Designing a minibinder against a DUF2505 protein

Our target is a DUF2505 domain-containing protein from Alcanivoracaceae.

Target sequence: MQFERRRTFPVDAATLLAALTSRDYFDARHAMSGITAYRYDAFGPTERGLEIRIAREMEIRSNNVPAFAKRFVGQSATLTTAFLWTRTDRQPYQAQYEFTVGRIPVQVRGTMTLHDDAGGAVQDIRAEITSSVPLVGGKLVELVAGQLDKGLASDYRATLRYLNGERG

Starting binder: MDVEKRFPDLFGALKFLMLILSNSEDDVQDILDKDFELYYEVEEAFEKYRKSKNPEEAKKLLKEAQKKLEKIIDEFIKRHFGD

Computed backbone of the complex, before any changes:
Amino acid sequence: MQFERRRTFPVDAATLLAALTSRDYFDARHAMSGITAYRYDAFGPTERGLEIRIAREMEIRSNNVPAFAKRFVGQSATLTTAFLWTRTDRQPYQAQYEFTVGRIPVQVRGTMTLHDDAGGAVQDIRAEITSSVPLVGGKLVELVAGQLDKGLASDYRATLRYLNGERG
Amino acid sequence: MDVEKRFPDLFGALKFLMLILSNSEDDVQDILDKDFELYYEVEEAFEKYRKSKNPEEAKKLLKEAQKKLEKIIDEFIKRHFGD
């Protein structure tokens, strides 16, 4: 499954790039979402570009866990978000990204670009969501696409708040 | 062999759905309970597959569980995204 999103920002592309490549931004975005358990596995220049790799732990939670399912509470998976900014010296600025969750047989890969437009910036996002599991793969891809779409909408709002000076 | 590959993916999918549902602020406890129950159903089918002299019965049970997983995912998508 492929999807595309275009987002506009009230700052120029260079300002947006500086935000999207700063620890302060990701720290603030996590704080706005109430996320405290995360780490940076990479954050800096490499020979391939600027690499940002964020690992976050999620746990199975429930306030009303039935007795037969208590063994699942507290089990966790690692969510990994990885960016590689391959062009940051000239517009359009370009990054590759990947998102993974534990050992789920679904891959999210994509690209984003940033460029100036009418005194602000445009971010173009493209994603490809695939699964290697033939029987349930289509439904897993649909679920992940819905979660990604909601996550992108939330990240957009958090980015606008950050650009306006909020830090969570 | 191919069935064994599918088992890790199916367990992974069931746990991923548990993560999503258990962290949702929506009222989805009924769906989450179905996810928990289906996990046990898959474990039972997996053990039957490993121990069975006739593995076709276990393969059938696993295919039924996969269809149930699709239904649970569809139920959440409809409730969460709404039509």

Every structure and every binding outcome here is computed by a model rather than measured.

We begin with p.Tyr40His/p.Glu43Arg/p.Glu70Gln. Binder Tyr40 lies against target Phe68, Arg71 and Phe72, hydrogen-bonding to the Phe68 backbone. Binder Glu43 forms a salt bridge with target Arg71, and Glu70 touches target Lys139. With these changes, the binder is predicted to bind far less strongly than the starting baseline. No reliable complex emerges. Facing one arginine with another may hurt, but we cannot separate the changes.

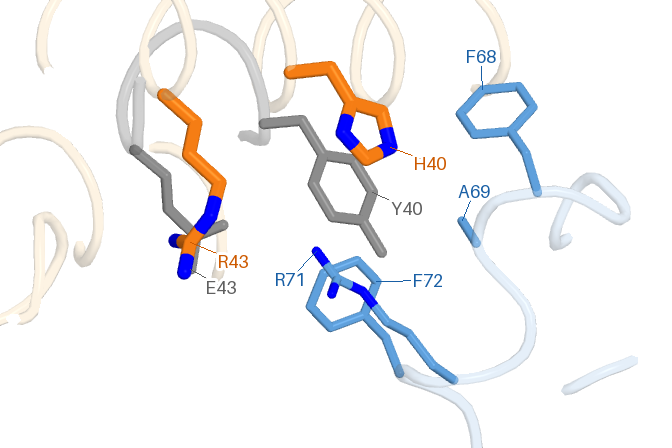
Here are p.Tyr40His/p.Glu43Arg by target Phe68, Arg71 and Phe72, with old side chains gray, new ones orange and target residues blue. Only one of the repeated predictions is pictured each time, with dashes for its possible hydrogen bonds; only those that persist from model to model count as bonds in the text.

Next comes p.Gly12Leu, in the first helix, where glycine only grazes target Ile104. Carrying it, the binder is predicted to be stronger, and it becomes the baseline. Leucine reaches target Pro105, probably covering exposed nonpolar surface, and it also suits a helix better than glycine.

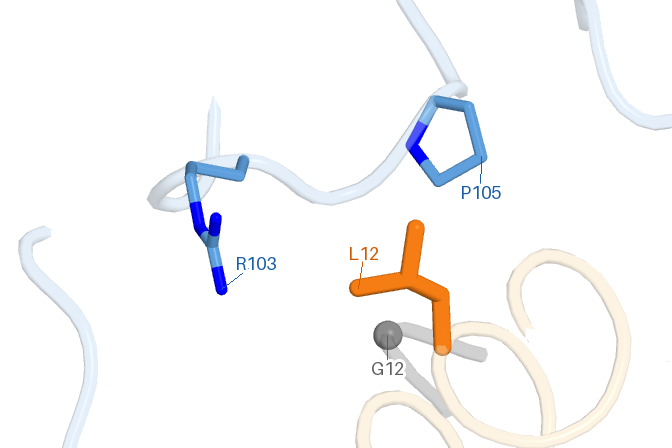
This is p.Gly12Leu beside target Arg103 and Pro105.

Now take p.Tyr40Asp, at the second-helix tyrosine that meets target Phe68, Ala69, Arg71 and Phe72. The predicted effect is unfavorable for binding. Aspartate makes no lasting contact, and a short, charged side chain presumably cannot replace a ring on this aromatic patch.

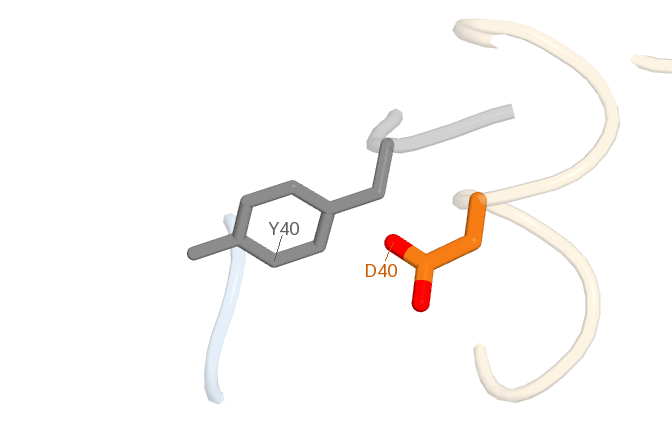
We see p.Tyr40Asp, with the old binder overlaid on the new pose.

In p.Glu37Lys/p.Ala58Gly/p.Ile72Leu, only binder Glu37 starts with a steady contact, to target Phe68. The computed binding outlook is strongly negative. None of the new residues holds the target, and binder Gln29 loses target Asn64. Glycine might loosen the third helix, though the contacts do not identify a cause.

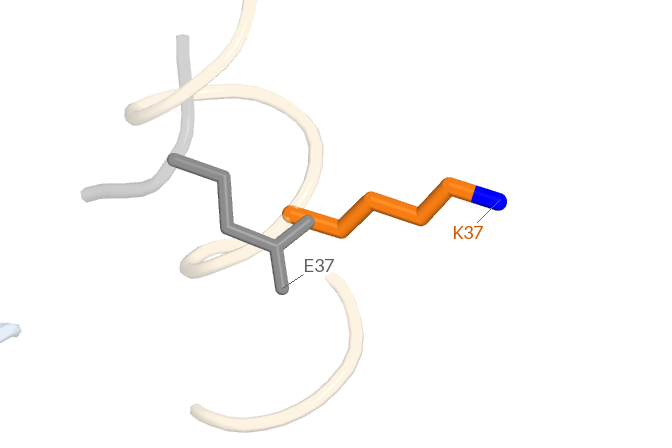
This overlay of the old binder on the new pose shows p.Glu37Lys.

Consider p.Leu12Met/p.Asp33Pro/p.Tyr40Met. Binder Leu12 rests on target Pro105, Asp33 brushes target Pro66 and Phe68, and Tyr40 sits on the aromatic patch. Changed this way, the binder is expected to bind much less strongly, and the model cannot place it reliably. Proline may disrupt the second helix, and the tyrosine ring is gone too.

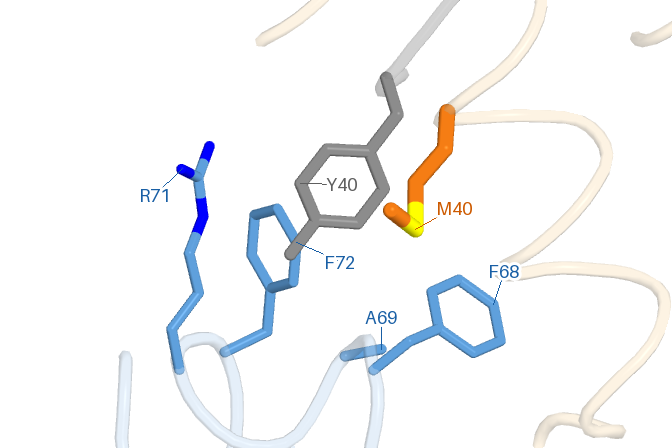
Here p.Tyr40Met is placed in the baseline pose, near target Phe68, Arg71 and Phe72.

We turn to p.Arg6Val/p.Phe16Leu/p.His80Asn. Binder Arg6 touches target Leu135, Phe16 meets target Val101, Ile104 and Val144, and His80 lies against target Lys150. This candidate is predicted to be the stronger binder, so we keep all its changes. Val6 touches target Pro134, Leu16 retains target Ile104, and Asn80 hydrogen-bonds to target Lys150. Binder Leu12 also reaches target Ile104. Perhaps smaller side chains let the first helix settle, but no single change can take the credit.

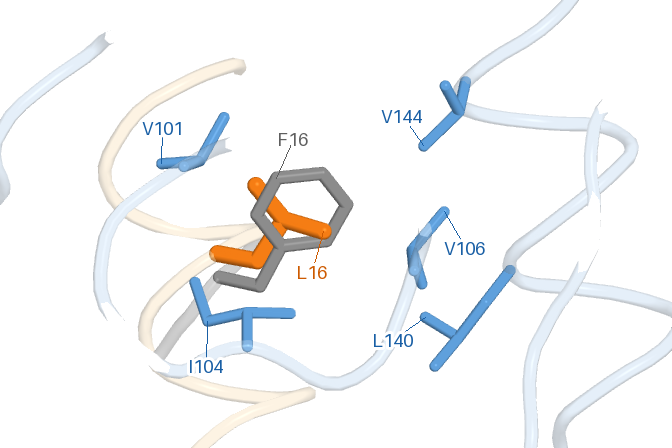
This is p.Phe16Leu among target Val101, Ile104, Leu140 and Val144.

Next is p.Glu37Lys/p.Tyr40Met/p.Asp74Glu. Binder Glu37 and Tyr40 share target Phe68, while Asp74 forms a salt bridge with target Lys139, close to the like charge of target Glu142. The modelled effect on binding is strongly unfavorable. The binder shifts, Lys37 and Met40 lose hold, and Glu74 only skims target Lys139. Weakening both sites together may explain it.

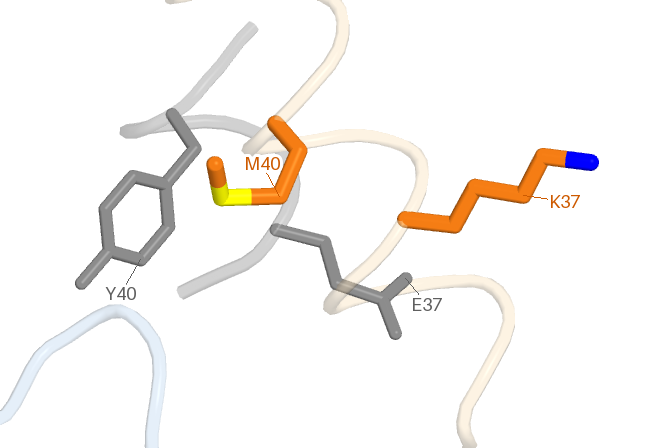
We see p.Glu37Lys/p.Tyr40Met, with the old binder superimposed on the new pose.

With p.Asn23Leu, we change a first-helix residue that touches target Met58 and hydrogen-bonds to target Arg61 and the Glu59 backbone. The predicted outlook is sharply negative, with no dependable pose. Leucine's side chain cannot make those bonds, which probably help align the binder along this target strand.

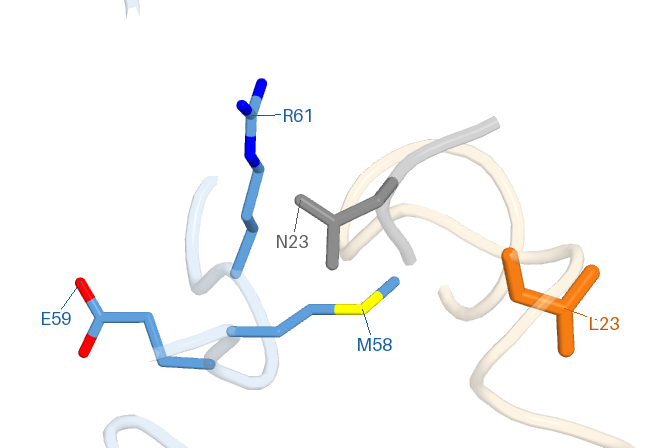
Here p.Asn23Leu is set in the baseline pose, beside target Met58, Glu59 and Arg61.

Then comes p.Glu70Ile, at the third-helix position touching target Lys139. With this change, predicted binding is far weaker. Isoleucine finds target Leu135, but the binder moves and its Met18 loses target Ile60. In this background, the new contact seems to come at the expense of others.

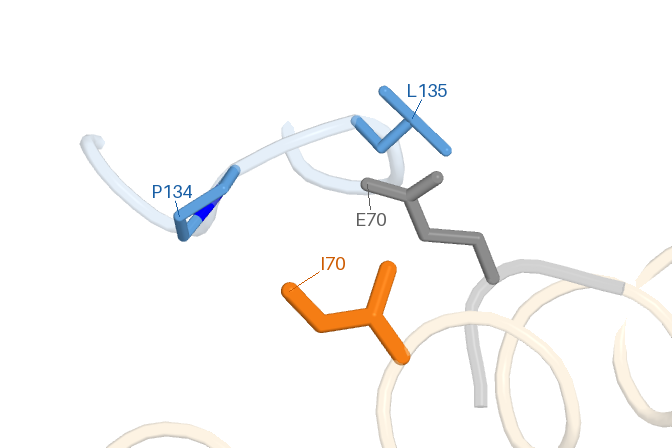
This overlay of the old binder on the new pose shows p.Glu70Ile near target Pro134 and Leu135.

What about p.Tyr39Ala, where the tyrosine leans on target Phe72? Carrying it, the binder is expected to be much weaker than the baseline. The pose shifts, alanine merely brushes target Pro66 and Phe68, and binder Met18 loses target Phe72. The ring may help seat this version of the binder.

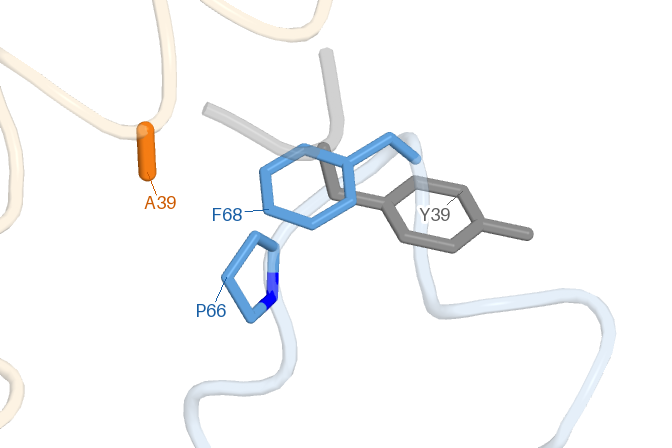
We see p.Tyr39Ala near target Pro66 and Phe68, with the old binder overlaid on the new pose.

Now we try p.Met18Phe/p.Tyr40Leu/p.Gln66Met. Binder Met18 touches target Ile60 and Phe72, and Tyr40 holds the aromatic patch. Binder Gln66 meets target Leu135 and Val136, hydrogen-bonding to the Leu135 backbone. The predicted effect is heavily unfavorable. Phe18 trades target Ile60 for Ala69, Leu40 loses contact, and Met66 keeps only target Val136. Nonpolar replacements apparently do not make up for the lost fit and hydrogen bonds.

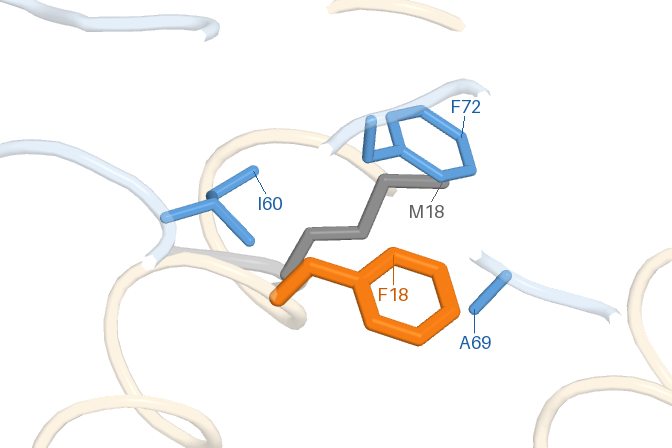
This is p.Met18Phe beside target Ile60, Ala69 and Phe72.

Our next change is p.Glu70Pro, again opposite target Lys139. The computed outlook is very negative, and no trustworthy complex forms. Proline lacks the backbone hydrogen a helix needs, so it probably distorts the third helix.

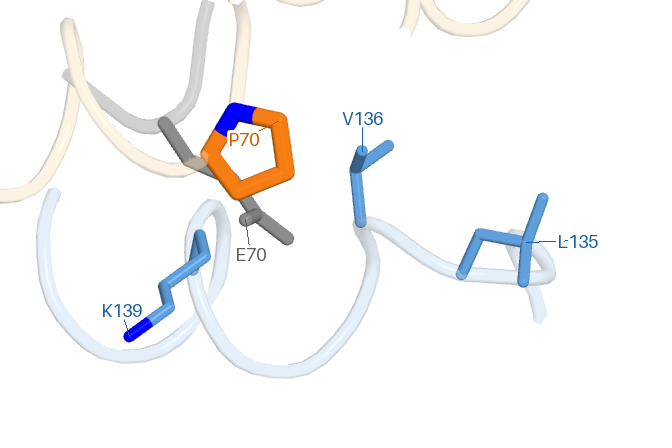
Here is p.Glu70Pro near target Leu135, Val136 and Lys139.

Now take p.Glu37Lys/p.Tyr39Ala/p.Glu70Ile, whose original residues touch target Phe68, Phe72 and Lys139, respectively. With these changes, the binder is predicted to bind more strongly, and this becomes our baseline. Each position keeps its partner, and Ile70 adds target Leu135 and Val136, a natural match for a nonpolar side chain. Binder Tyr40 loses its hydrogen bond but stays on target Phe68. Notice that p.Tyr39Ala and p.Glu70Ile each fare badly alone. Their effect seems to depend on the combination, though the contacts do not reveal why.

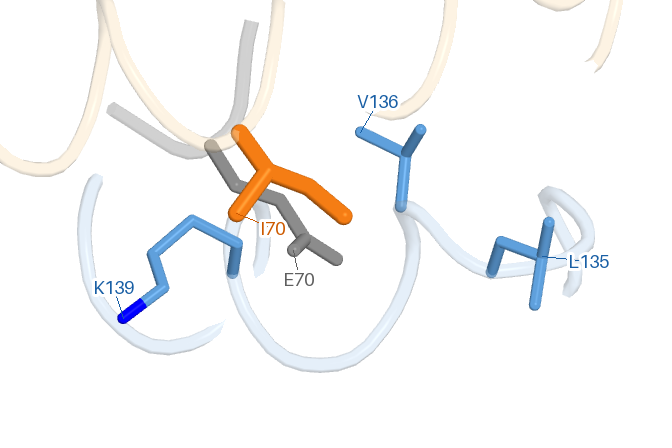
This is p.Glu70Ile with target Leu135, Val136 and Lys139.

We revisit p.Tyr40Asp, with the tyrosine now touching only target Phe68. This candidate is predicted to be a far weaker binder. Aspartate finds no stable partner, the pose moves, and binder Met18 loses target Ile60 and Phe72. The ring thus seems to matter even without its hydrogen bond.

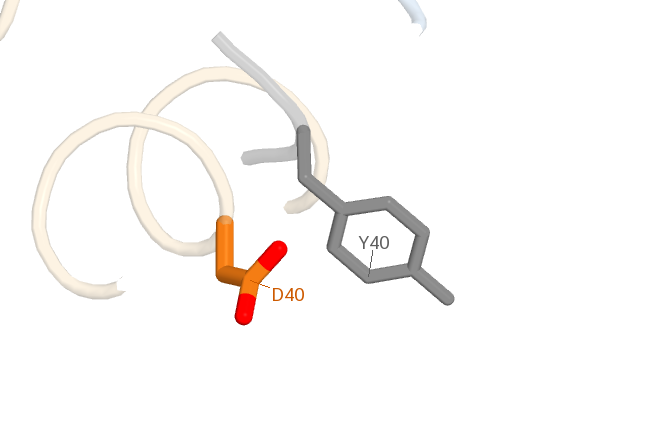
We see p.Tyr40Asp, with the old binder laid over the new pose.

Next is p.Met18Leu/p.Tyr40Asp/p.Gln66Ala. Binder Met18 contacts target Ile60 and Phe72, and Tyr40 contacts target Phe68. Binder Gln66 touches target Leu135 and Val136 and now bonds to the target's Pro134 backbone. The modelled effect is very unfavorable. Leu18 adds target Ala69, but Asp40 scarcely reaches target Phe68, and Ala66 keeps only target Leu135. Losing the ring and the hydrogen bond could both contribute.

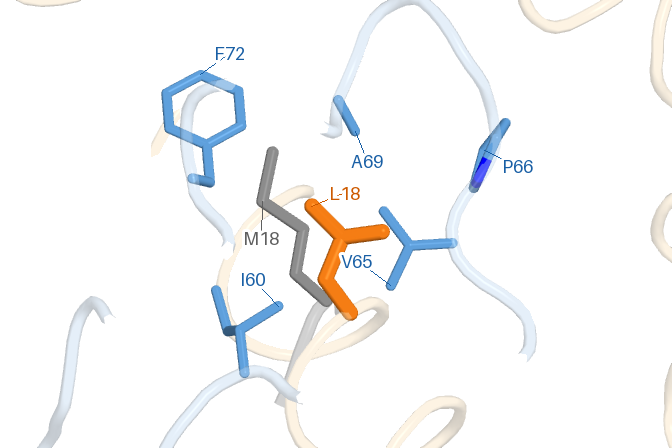
Here is p.Met18Leu among target Ile60, Val65, Ala69 and Phe72.

In p.Phe11Leu/p.Tyr40Asp/p.Ile77Met, binder Phe11 starts on target Phe72, Tyr40 on target Phe68, and Ile77 on target Glu142 and Leu143. The predicted outlook is strongly negative. Leu11 loses contact, Met77 keeps both partners, and Asp40 forms a salt bridge with target Arg71. That charge pair apparently cannot offset the missing aromatic packing.

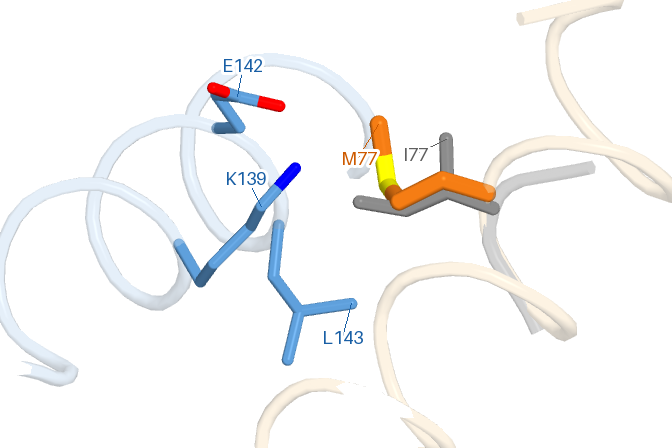
This is p.Ile77Met near target Lys139, Glu142 and Leu143.

We now isolate p.Met18Leu, where methionine meets target Ile60 and Phe72. So changed, the binder is expected to bind much less strongly. Leucine keeps both partners, yet binder Phe36 loses target Ile60 and Ser62, and binder Gln29 loses its bond to target Ser62. Perhaps flexible, unbranched methionine lets its neighbors settle in a way leucine cannot.

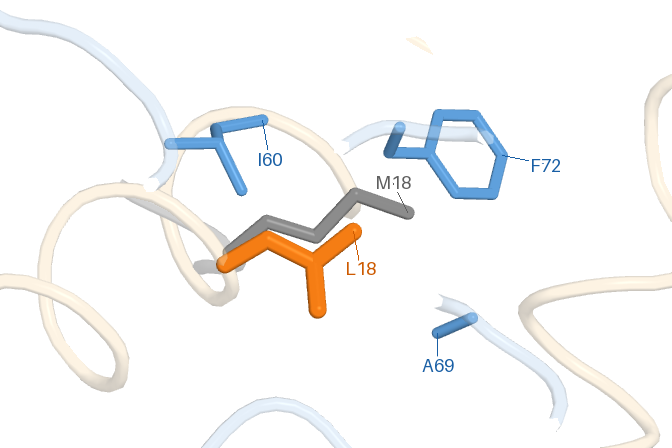
We see p.Met18Leu beside target Ile60, Ala69 and Phe72.

Consider p.Val6Asp/p.Asp74Val/p.Phe81Leu. Binder Val6 grazes target Pro134, Asp74 pairs with target Lys139, and Phe81 covers target Gly146 and Lys150. Carrying these changes, the binder is predicted to be far weaker, and its placement is uncertain. The lost salt bridge and the lost ring are both plausible causes.

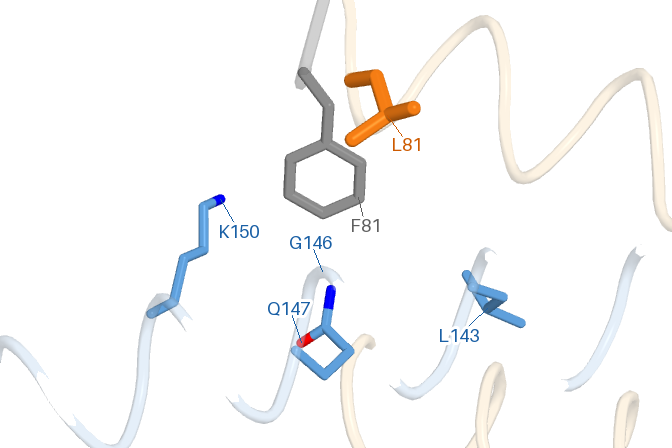
Here p.Phe81Leu is placed in the baseline pose, near target Leu143, Gly146 and Lys150.

The best design therefore carries p.Arg6Val/p.Gly12Leu/p.Phe16Leu/p.Glu37Lys/p.Tyr39Ala/p.Glu70Ile/p.His80Asn. Its interface is confidently modelled, and its predicted binding is far better than at the start.

Final binder: MDVEKVFPDLFLALKLLMLILSNSEDDVQDILDKDFKLAYEVEEAFEKYRKSKNPEEAKKLLKEAQKKLIKIIDEFIKRNFGD

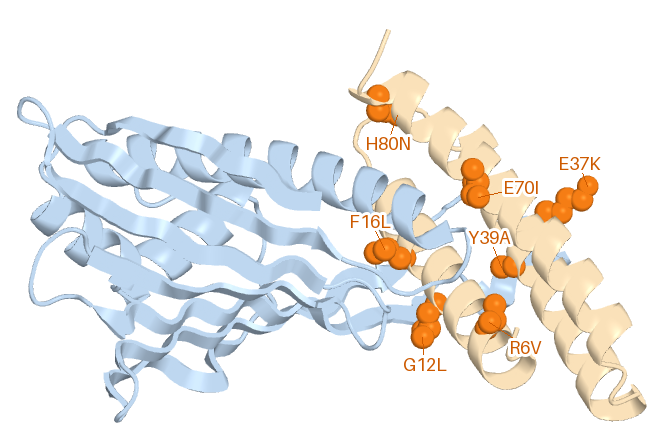
The whole final complex shows the target in pale blue, the binder in pale orange and the changed side chains as orange spheres.

So what does this target want? The predictions favor a largely nonpolar face with a few well-placed polar groups. Binder Leu12 and Leu16 cover the target loop around Ile104. Binder Met18 and Phe36 gather on target Ile60 and Phe72, with an aromatic Tyr40 against target Phe68. Along the third helix, binder Ile70 meets target Leu135 and Val136, Ile77 meets target Leu143, and Phe81 covers target Gly146.

Among polar contacts, the clearest case is binder Asn23, bonding to the target's Glu59 backbone. The best design also pairs binder Glu43 with target Arg71 and binder Asp74 with target Lys139, though neither is tested alone. The predictions argue against proline within the helices, against replacing binder Tyr40, and against leucine at binder positions 18 and 23. And they favor Ala39 and Ile70 together with Lys37, rather than either one by itself.